Mutating a minibinder against an Smr domain-containing protein

The target is an Smr domain-containing protein from Suillus: MEEHFKQSQEAFARDERALAKQLSLKGQEHKANMVRLDKVASTKIFQENNQGLMPDTVDLHGLFVPEAKIYFGNAVRGARDCGELSLHVIVGRGNHSENNIARIKPAIQEYGRSLGLDVGVDPFNNGCLVVSLDPS

The starting binder is: MLSKRSIRKKAYRKFRSALRRPFQDFEKKVEEVLKKGDDEDVEEKIKKIGKELIQKQEKQLEEYLKALKQ

Computed backbone of the complex, before any changes:
């Protein structure tokens, strides 16, 4: 009787672990799909906002911080490859909001400076950053 | 009245919320199925909930892409 009870408990525990593993894998699959769809959506808004802009300008408005950093880095490299002396980065204003929603302006300022870039605010447009690409 | 950039931002933020919120609901529904115990078809119930999530997210993506073209 005692051995049968222990065997039943061990079988139940194995079944529970197997089910938890299967559900974890299903959850990871759906999370990965969500990440993929989010990337599709961010790529599309970036393309639409940057259609027709000059090579010395990139528009990061409306993006969230992780995507904005990626596009910023790509834009810096692209502008350097084209020989631009500066990059104009549209970020919108870094307003305080009640939700403390991620603001790309201060995040891009900090990120650019951490890469050793000279990042300033356009004196005529508070929603635009100016990055010096001058090698010296 | 609204600029194209402002319209796109609103559409993107609506989509991002419509993408993430249903995933959170999916996680809660799966948890509820597990707490109810093994009545049978637990795997099939979770599979159905997952299909509903995917269909909802794909519909929201289609609406988002259409909104960006305006």
């Amino acid at each position: 009787m005692e051995e049968h009870f222990k065997q039943s408990q061990e079988a139940f525990a194995r079944d529970e672990r197997a089910l938890a593993k299967q559900l974890s894998l299903k959850g990871q699959e759906h999370k990965a799909n969500m990440v993929r769809l989010d990337k599709v959506a961010s790529t599309k808004i970036f393309q639409e906002n940057n259609q027709g802009l000059m090579p010395d300008t990139v528009d990061l408005h409306g993006l969230f911080v992780p995507e904005a950093k990626i596009y910023f880095g790509n834009a810096v490299r692209g502008a350097r490859d084209c020989g631009e002396l500066s990059l104009h980065v549209i970020v919108g204003r870094g307003n305080h909001s009640e939700n403390n929603i991620a603001r790309i302006k201060p995040a891009i300022q900090e990120y650019g400076r951490s890469l050793g870039l000279d990042v300033g605010v356009d004196p005529f447009n508070n929603g635009c950053l100016v990055v010096s690409l001058d090698p010296s | 009245m609204l600029s194209k950039r402002s319209i796109r931002k609103k559409a993107y933020r609506k989509f991002r919320s419509a993408l993430r919120r249903p995933f959170q609901d999916f996680e809660k529904k799966v948890e509820e199925v597990l707490k109810k115990g093994d009545d049978e078809d637990v795997e099939e119930k979770i599979k159905k909930i997952g299909k509903e999530l995917i269909q909802k997210q794909e519909k929201q993506l289609e609406e988002y892409l259409k909104a960006l073209k305006q």

All structures and binding effects described here are computed predictions, not measurements.

Design 1. I'm deciding whether to order the R20L/L53F variant. Is it predicted to bind better or worse than the starting binder?

Result: Far worse; predicted binding drops sharply. Binder R20 originally forms a salt bridge with target D38, and binder L53 rests against target H30. The variant cannot be placed reliably. Leucine cannot pair with a charge and phenylalanine may crowd the histidine, so either mutation could be responsible.

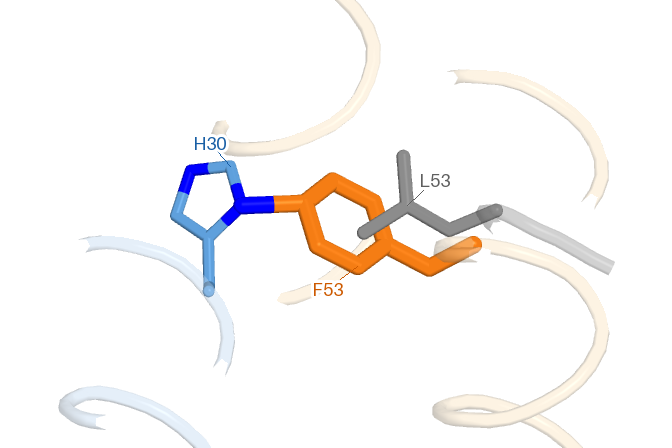
L53F beside target H30, with the old side chain gray, the new one orange and the target blue. In every panel, a dashed line is a polar contact in that particular model; a bond that most other predictions lack is treated as absent in the text.

Design 2. Is D39R/K47E likely to harm binding?

Result: No, it is predicted to be beneficial. Neither binder position had a lasting target contact. Now R39, in the binder's loop, forms a salt bridge with target E16, and E47, in its second helix, forms another with target K26. Both charge reversals appear to complement the target, though their separate effects are unknown. This becomes the current lead, on which further mutations are made.

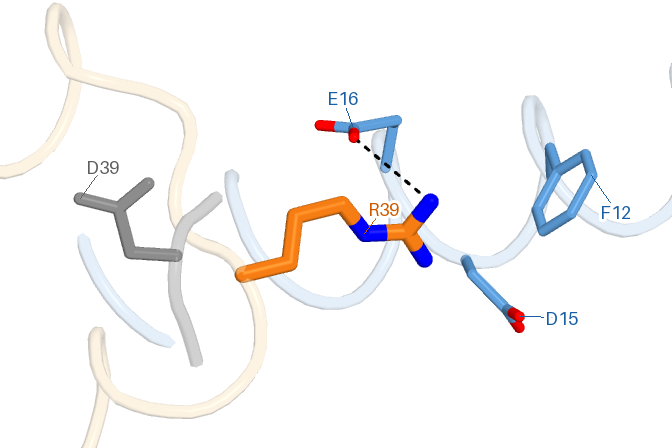
D39R, with the binders overlaid, near target F12, D15 and E16.

Design 3. Does predicted binding rise after Y12R?

Result: No, computed binding falls steeply. Y12, in the binder's first helix, nestles among target A41, S42, I45 and F64. With arginine, no dependable complex emerges. This largely nonpolar patch probably suits an aromatic ring much better than a flexible, charged chain.

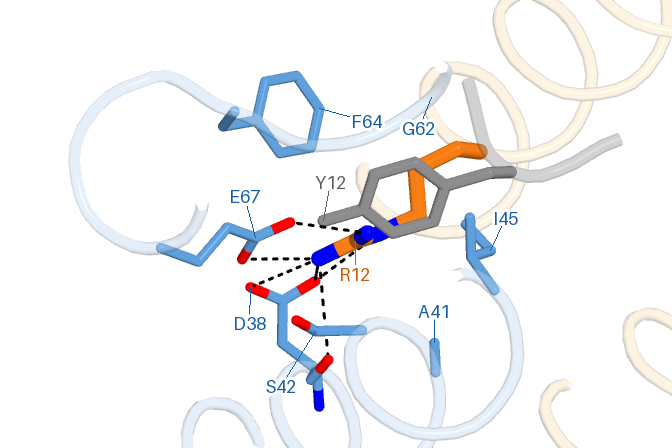
Y12R among target residues including A41, S42, I45 and F64.

Design 4. Should I expect S6Q/L65A to bind better or worse than the current lead?

Result: Much worse, by prediction. Binder S6 only grazes target H61, while binder L65 lies against target K44. The variant's placement is uncertain. Alanine may give up useful contact with the lysine, or glutamine may fit poorly near the histidine.

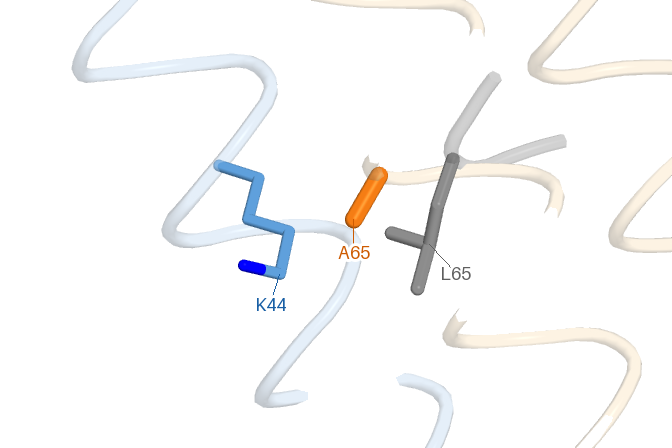
L65A beside target K44.

Design 5. Is R5Y likely to be harmful to binding?

Result: Yes, it is predicted to be very harmful. Binder R5 lies against target D59 and H61 and forms a salt bridge with the aspartate. Tyrosine touches both, plus target N49, but offers D59 only a hydrogen bond. Binder R8 also loses its hydrogen bond to the target E48 backbone, and binder K9 leaves target H61. The charge pair seems to anchor this end of the helix.

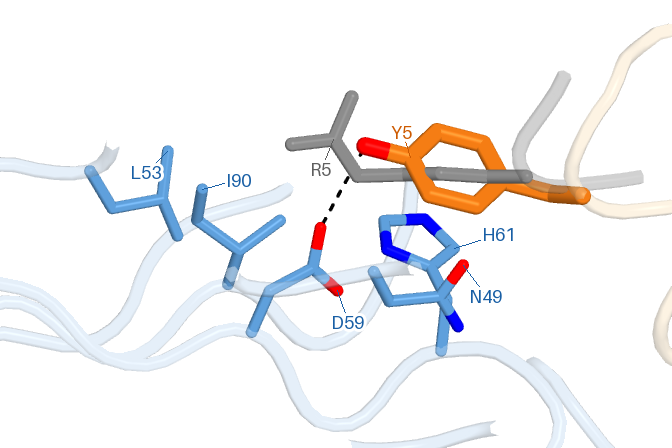
R5Y with nearby target residues including N49, D59 and H61.

Design 6. Does modelled binding increase with R8A/F15A?

Result: No, it falls a long way in the model. Binder R8 contacts target I45 and E48, with hydrogen bonds to the E48 backbone and to N49, while binder F15 covers target A41. The variant finds no convincing fit. Alanine's methyl group can reproduce neither arginine's hydrogen bonds nor a ring's broad surface, so both losses may matter.

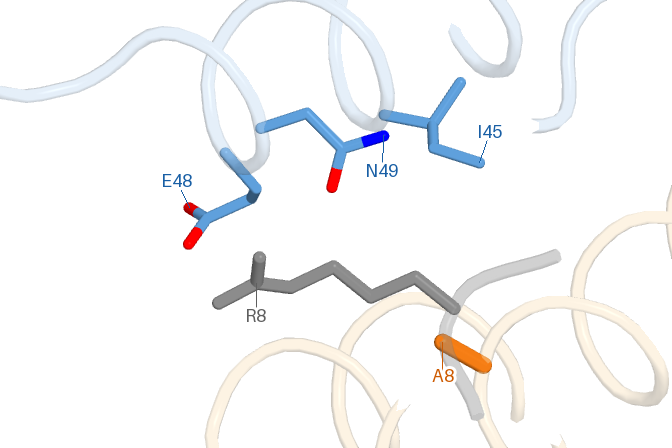
R8A, with the binders overlaid, beside target I45, E48 and N49.

Design 7. I'm considering Y12L/Y64I. Is its predicted binding better or worse than the current lead's?

Result: Far worse; expected binding drops. Binder Y12 fills the patch around target I45 and F64, and binder Y64 sits on target A41 and hydrogen-bonds to its backbone. No reliable arrangement is found for the variant. Both replacements are hydrophobic but lack the ring and hydroxyl, suggesting that greasiness alone is insufficient at one or both sites.

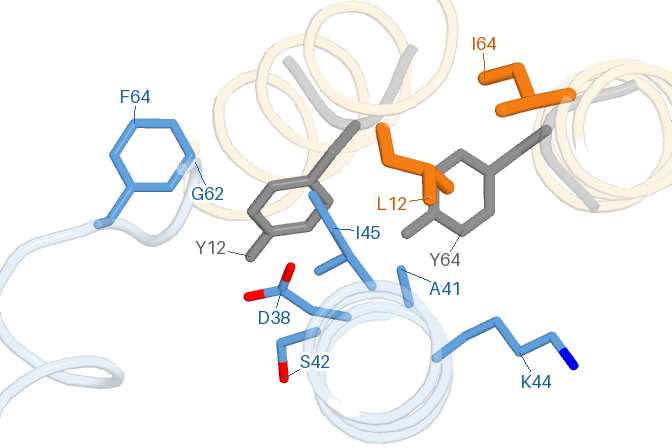
Y12L/Y64I, with the binders overlaid, around target A41, S42, K44, I45 and F64.

Design 8. Is F15Q expected to hurt binding?

Result: Yes, the predicted harm is large. The binder's F15 ring lies over target A41, and with glutamine the binding geometry becomes uncertain. An alanine side chain offers an amide no hydrogen-bond partner, so nonpolar cover is probably what this spot needs.

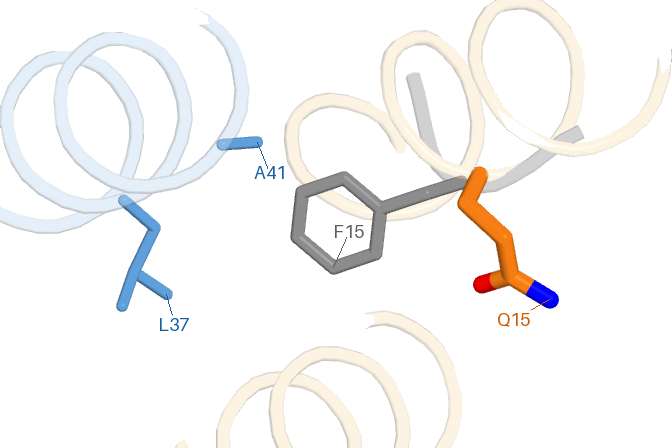
F15Q, with the binders overlaid, near target L37 and A41.

Design 9. Does computed binding rise after G50K?

Result: No, it is predicted to fall sharply. G50, in the binder's second helix, just brushes target H30, and the lysine variant has no trustworthy docked position. Glycine may matter for the room it leaves, which a long, charged side chain would take up.

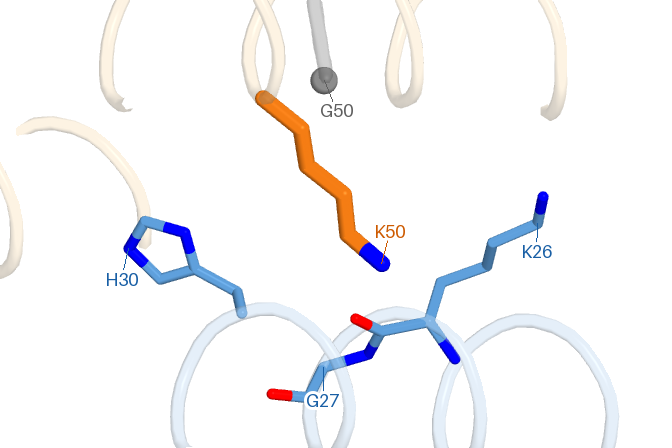
G50K facing target K26, G27 and H30.

Design 10. If I order L53T, should I expect better or worse binding than from the current lead?

Result: Better; predicted binding improves. Threonine touches target H30 just as leucine did, so the local contact does not explain the gain. Elsewhere, binder Y12 gains a hydrogen bond to target D38, and binder F26 and V30 meet target K26 and L23, respectively. Binder L19, L34 and E43 lose their respective contacts with target D38, L23 and Q22. The smaller residue may let the helices settle differently. L53T joins the current lead.

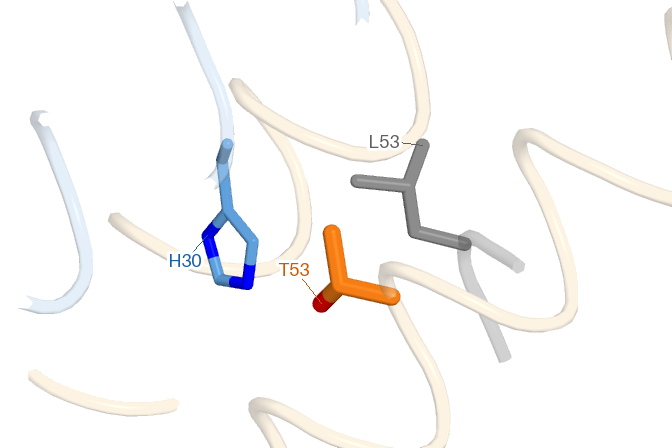
L53T beside target H30.

Design 11. Is L19F/Y64P likely to damage binding?

Result: Yes, severe damage is predicted. Binder L19 sits against target M34 and L37, and binder Y64 holds target A41. The variant cannot be positioned with confidence. Proline removes tyrosine's hydrogen bond and tends to break helices, while phenylalanine may be too bulky, but the two effects cannot be separated.

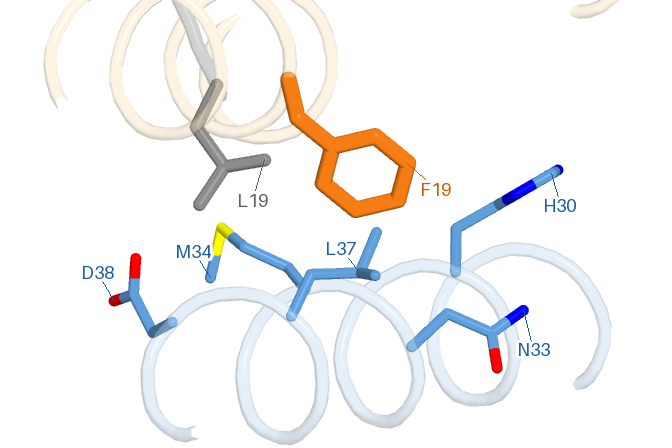
L19F among target residues including M34, L37 and D38.

Design 12. Does predicted binding go up with L19N/L65E?

Result: Yes, computed binding rises. Binder N19 trades leucine's nonpolar contacts with target M34 and L37 for hydrogen bonds to the M34 backbone and to D38. Binder E65 keeps leucine's contact with target K44 and adds a salt bridge. Binder R20 also gains contact with target M34 and regains its bridge to D38, while binder Y12 releases target D38 and reaches L63. Matching polar partners plausibly outweighs the lost packing, though neither mutation is tested alone. Both are carried into the current lead.

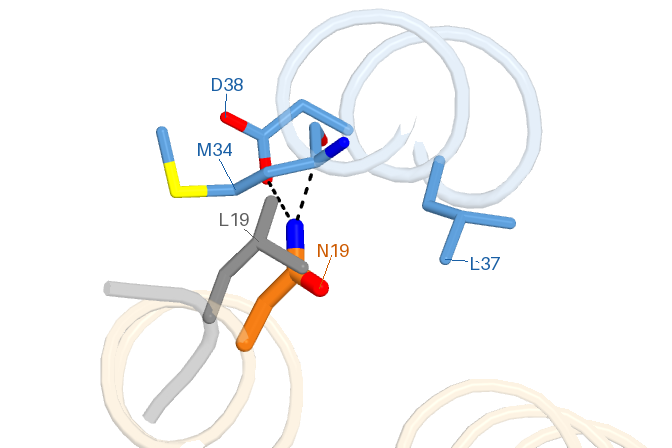
L19N with target M34, L37 and D38.

Design 13. I'm weighing Y12F/L34F. Is it predicted to bind better or worse than the current lead?

Result: Far worse; modelled binding drops. Binder Y12 by now hydrogen-bonds to target E67. Phenylalanine stays on target A41, S42, I45 and F64 but loses E67 and L63. Binder F34 keeps leucine's contact with target L23 and adds target L19, while binder V30 comes away from L23. The missing hydroxyl is a reasonable suspect, although the extra bulk at position 34 may contribute.

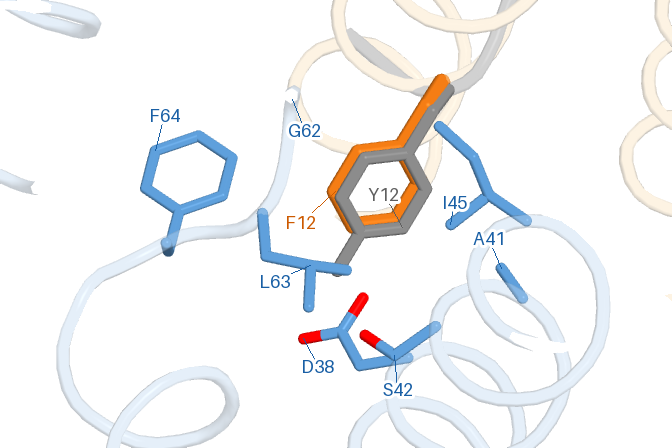
Y12F among target residues including A41, I45, L63 and F64.

Design 14. Is K9N/Y64M likely to be harmful?

Result: Yes, a large loss of binding is predicted. Binder K9 lies against target H61 and G62, whereas asparagine hydrogen-bonds to target N49 instead. Binder M64 still touches target A41 and K44 but lacks tyrosine's bond to the A41 backbone. The salt bridge from binder R8 to target E48 and the hydrogen bond from binder Y12 to target E67 also vanish, suggesting a wider loosening.

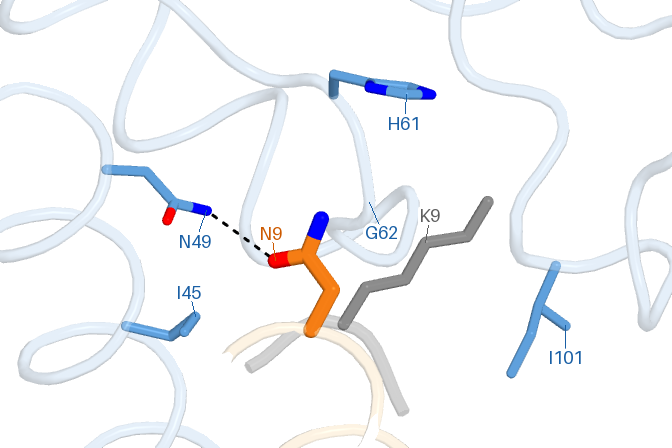
K9N near target residues including N49, H61 and G62.

Design 15. Does expected binding rise after R8T/L61Y?

Result: No, it is predicted to fall. Binder T8 touches and hydrogen-bonds to target E48, but loses arginine's salt bridge and its reach to target I45 and N49. Binder Y61 extends leucine's contact with target V40 to L37 and A41. Binder R5 also loses its bridge to target D59, so the added packing apparently fails to repay the lost charge pairs.

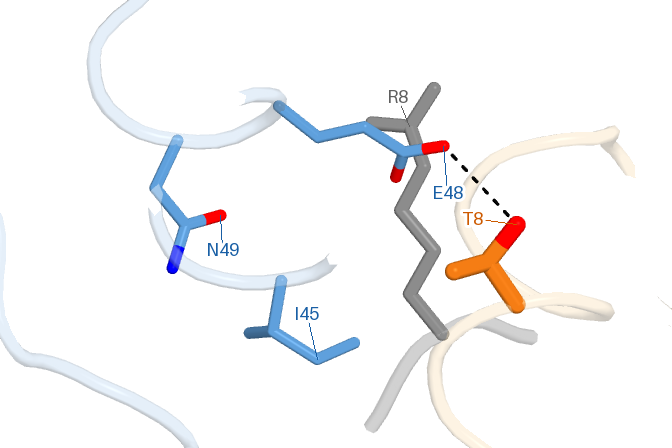
R8T beside target I45, E48 and N49.

Design 16. Would R8F/E47Q be predicted to bind better or worse than the current lead?

Result: Worse; computed binding drops. Binder F8 merely leans on target E48, without arginine's polar bonds, and binder Q47 gives up glutamate's salt bridge to target K26. Binder K4 now pairs with target E48, but binder R5 again loses its bridge to target D59. Removing either charge could account for the decline.

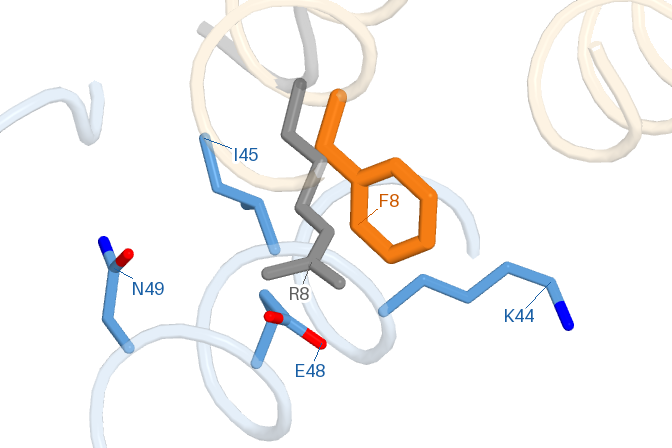
R8F near target K44, I45, E48 and N49.

Design 17. Is Y12R/R13V expected to impair binding?

Result: Yes, the predicted impairment is severe. Binder Y12 fills its patch and bonds to target E67, with binder R13 alongside on target F64. The variant yields no credible complex. Y12R alone was similarly damaging in an earlier lead, so it probably suffices here, and removing the neighboring charge brings no rescue.

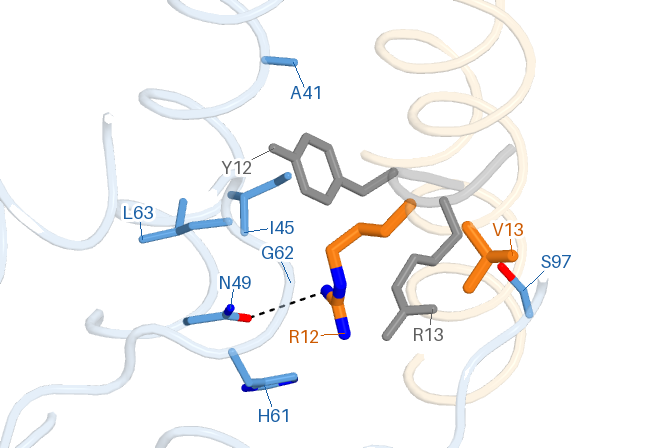
Y12R/R13V with target residues including A41, I45, G62 and L63.

Design 18. Does modelled binding increase after Q57M?

Result: No, predicted binding falls greatly. Binder Q57 hydrogen-bonds to target N33 and touches L37. Methionine instead meets target G27, H30 and K31 as the binder shifts. Binder R5 swaps target D59 for E48, and binder R8 ends up near the like charge of target K44. Glutamine's amide may help keep the helices in register.

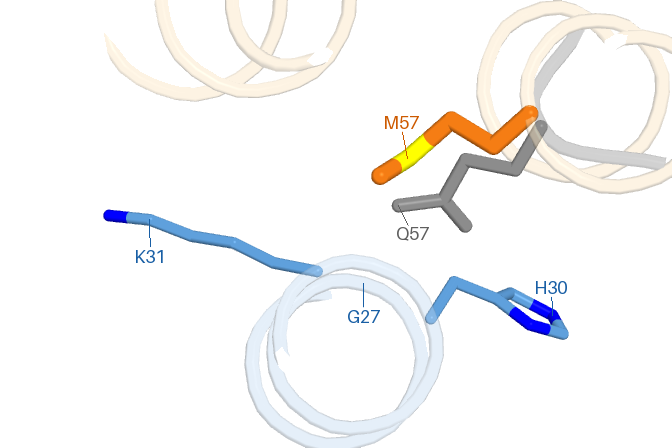
Q57M, with the binders overlaid, near target G27, H30 and K31.

The best design overall is design 12, carrying L19N/D39R/E47 and its companions as the full set L19N/D39R/K47E/L53T/L65E. It is predicted to bind far better than the starting binder, through a confidently modelled interface. Its sequence is: MLSKRSIRKKAYRKFRSANRRPFQDFEKKVEEVLKKGDREDVEEKIEKIGKETIQKQEKQLEEYEKALKQ

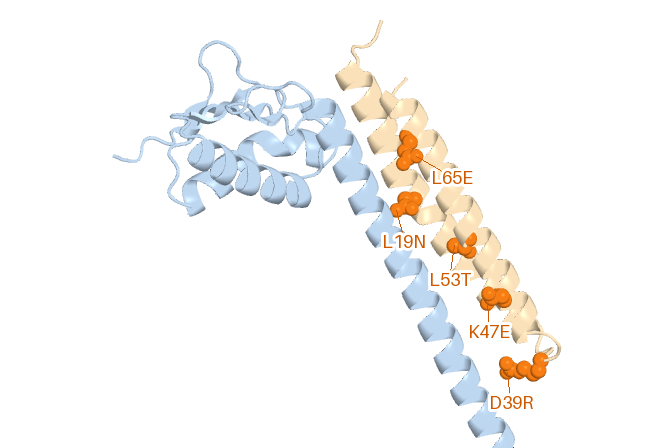
The final complex, with the target pale blue, the binder pale orange and the mutated side chains as orange spheres.

The predictions favor aromatic binder residues around target A41, I45 and F64: tyrosines at 12 and 64, which both pack and hydrogen-bond, and phenylalanine at 15. Around these they favor complementary charges, with binder R5, R8 and R39 facing target D59, E48 and E16, binder R16 and R20 facing target D38, and binder E47 and E65 facing target K26 and K44. Amides appear to suit binder positions 19 and 57, and compact G50 and T53 suit the approach to target H30. Several of these preferences rest on paired mutations or contacts alone. The clearest things to avoid are a charge at binder position 12, a polar replacement at 15, a long side chain at 50, and loss of the salt bridge at 5 or the hydrogen bond at 57.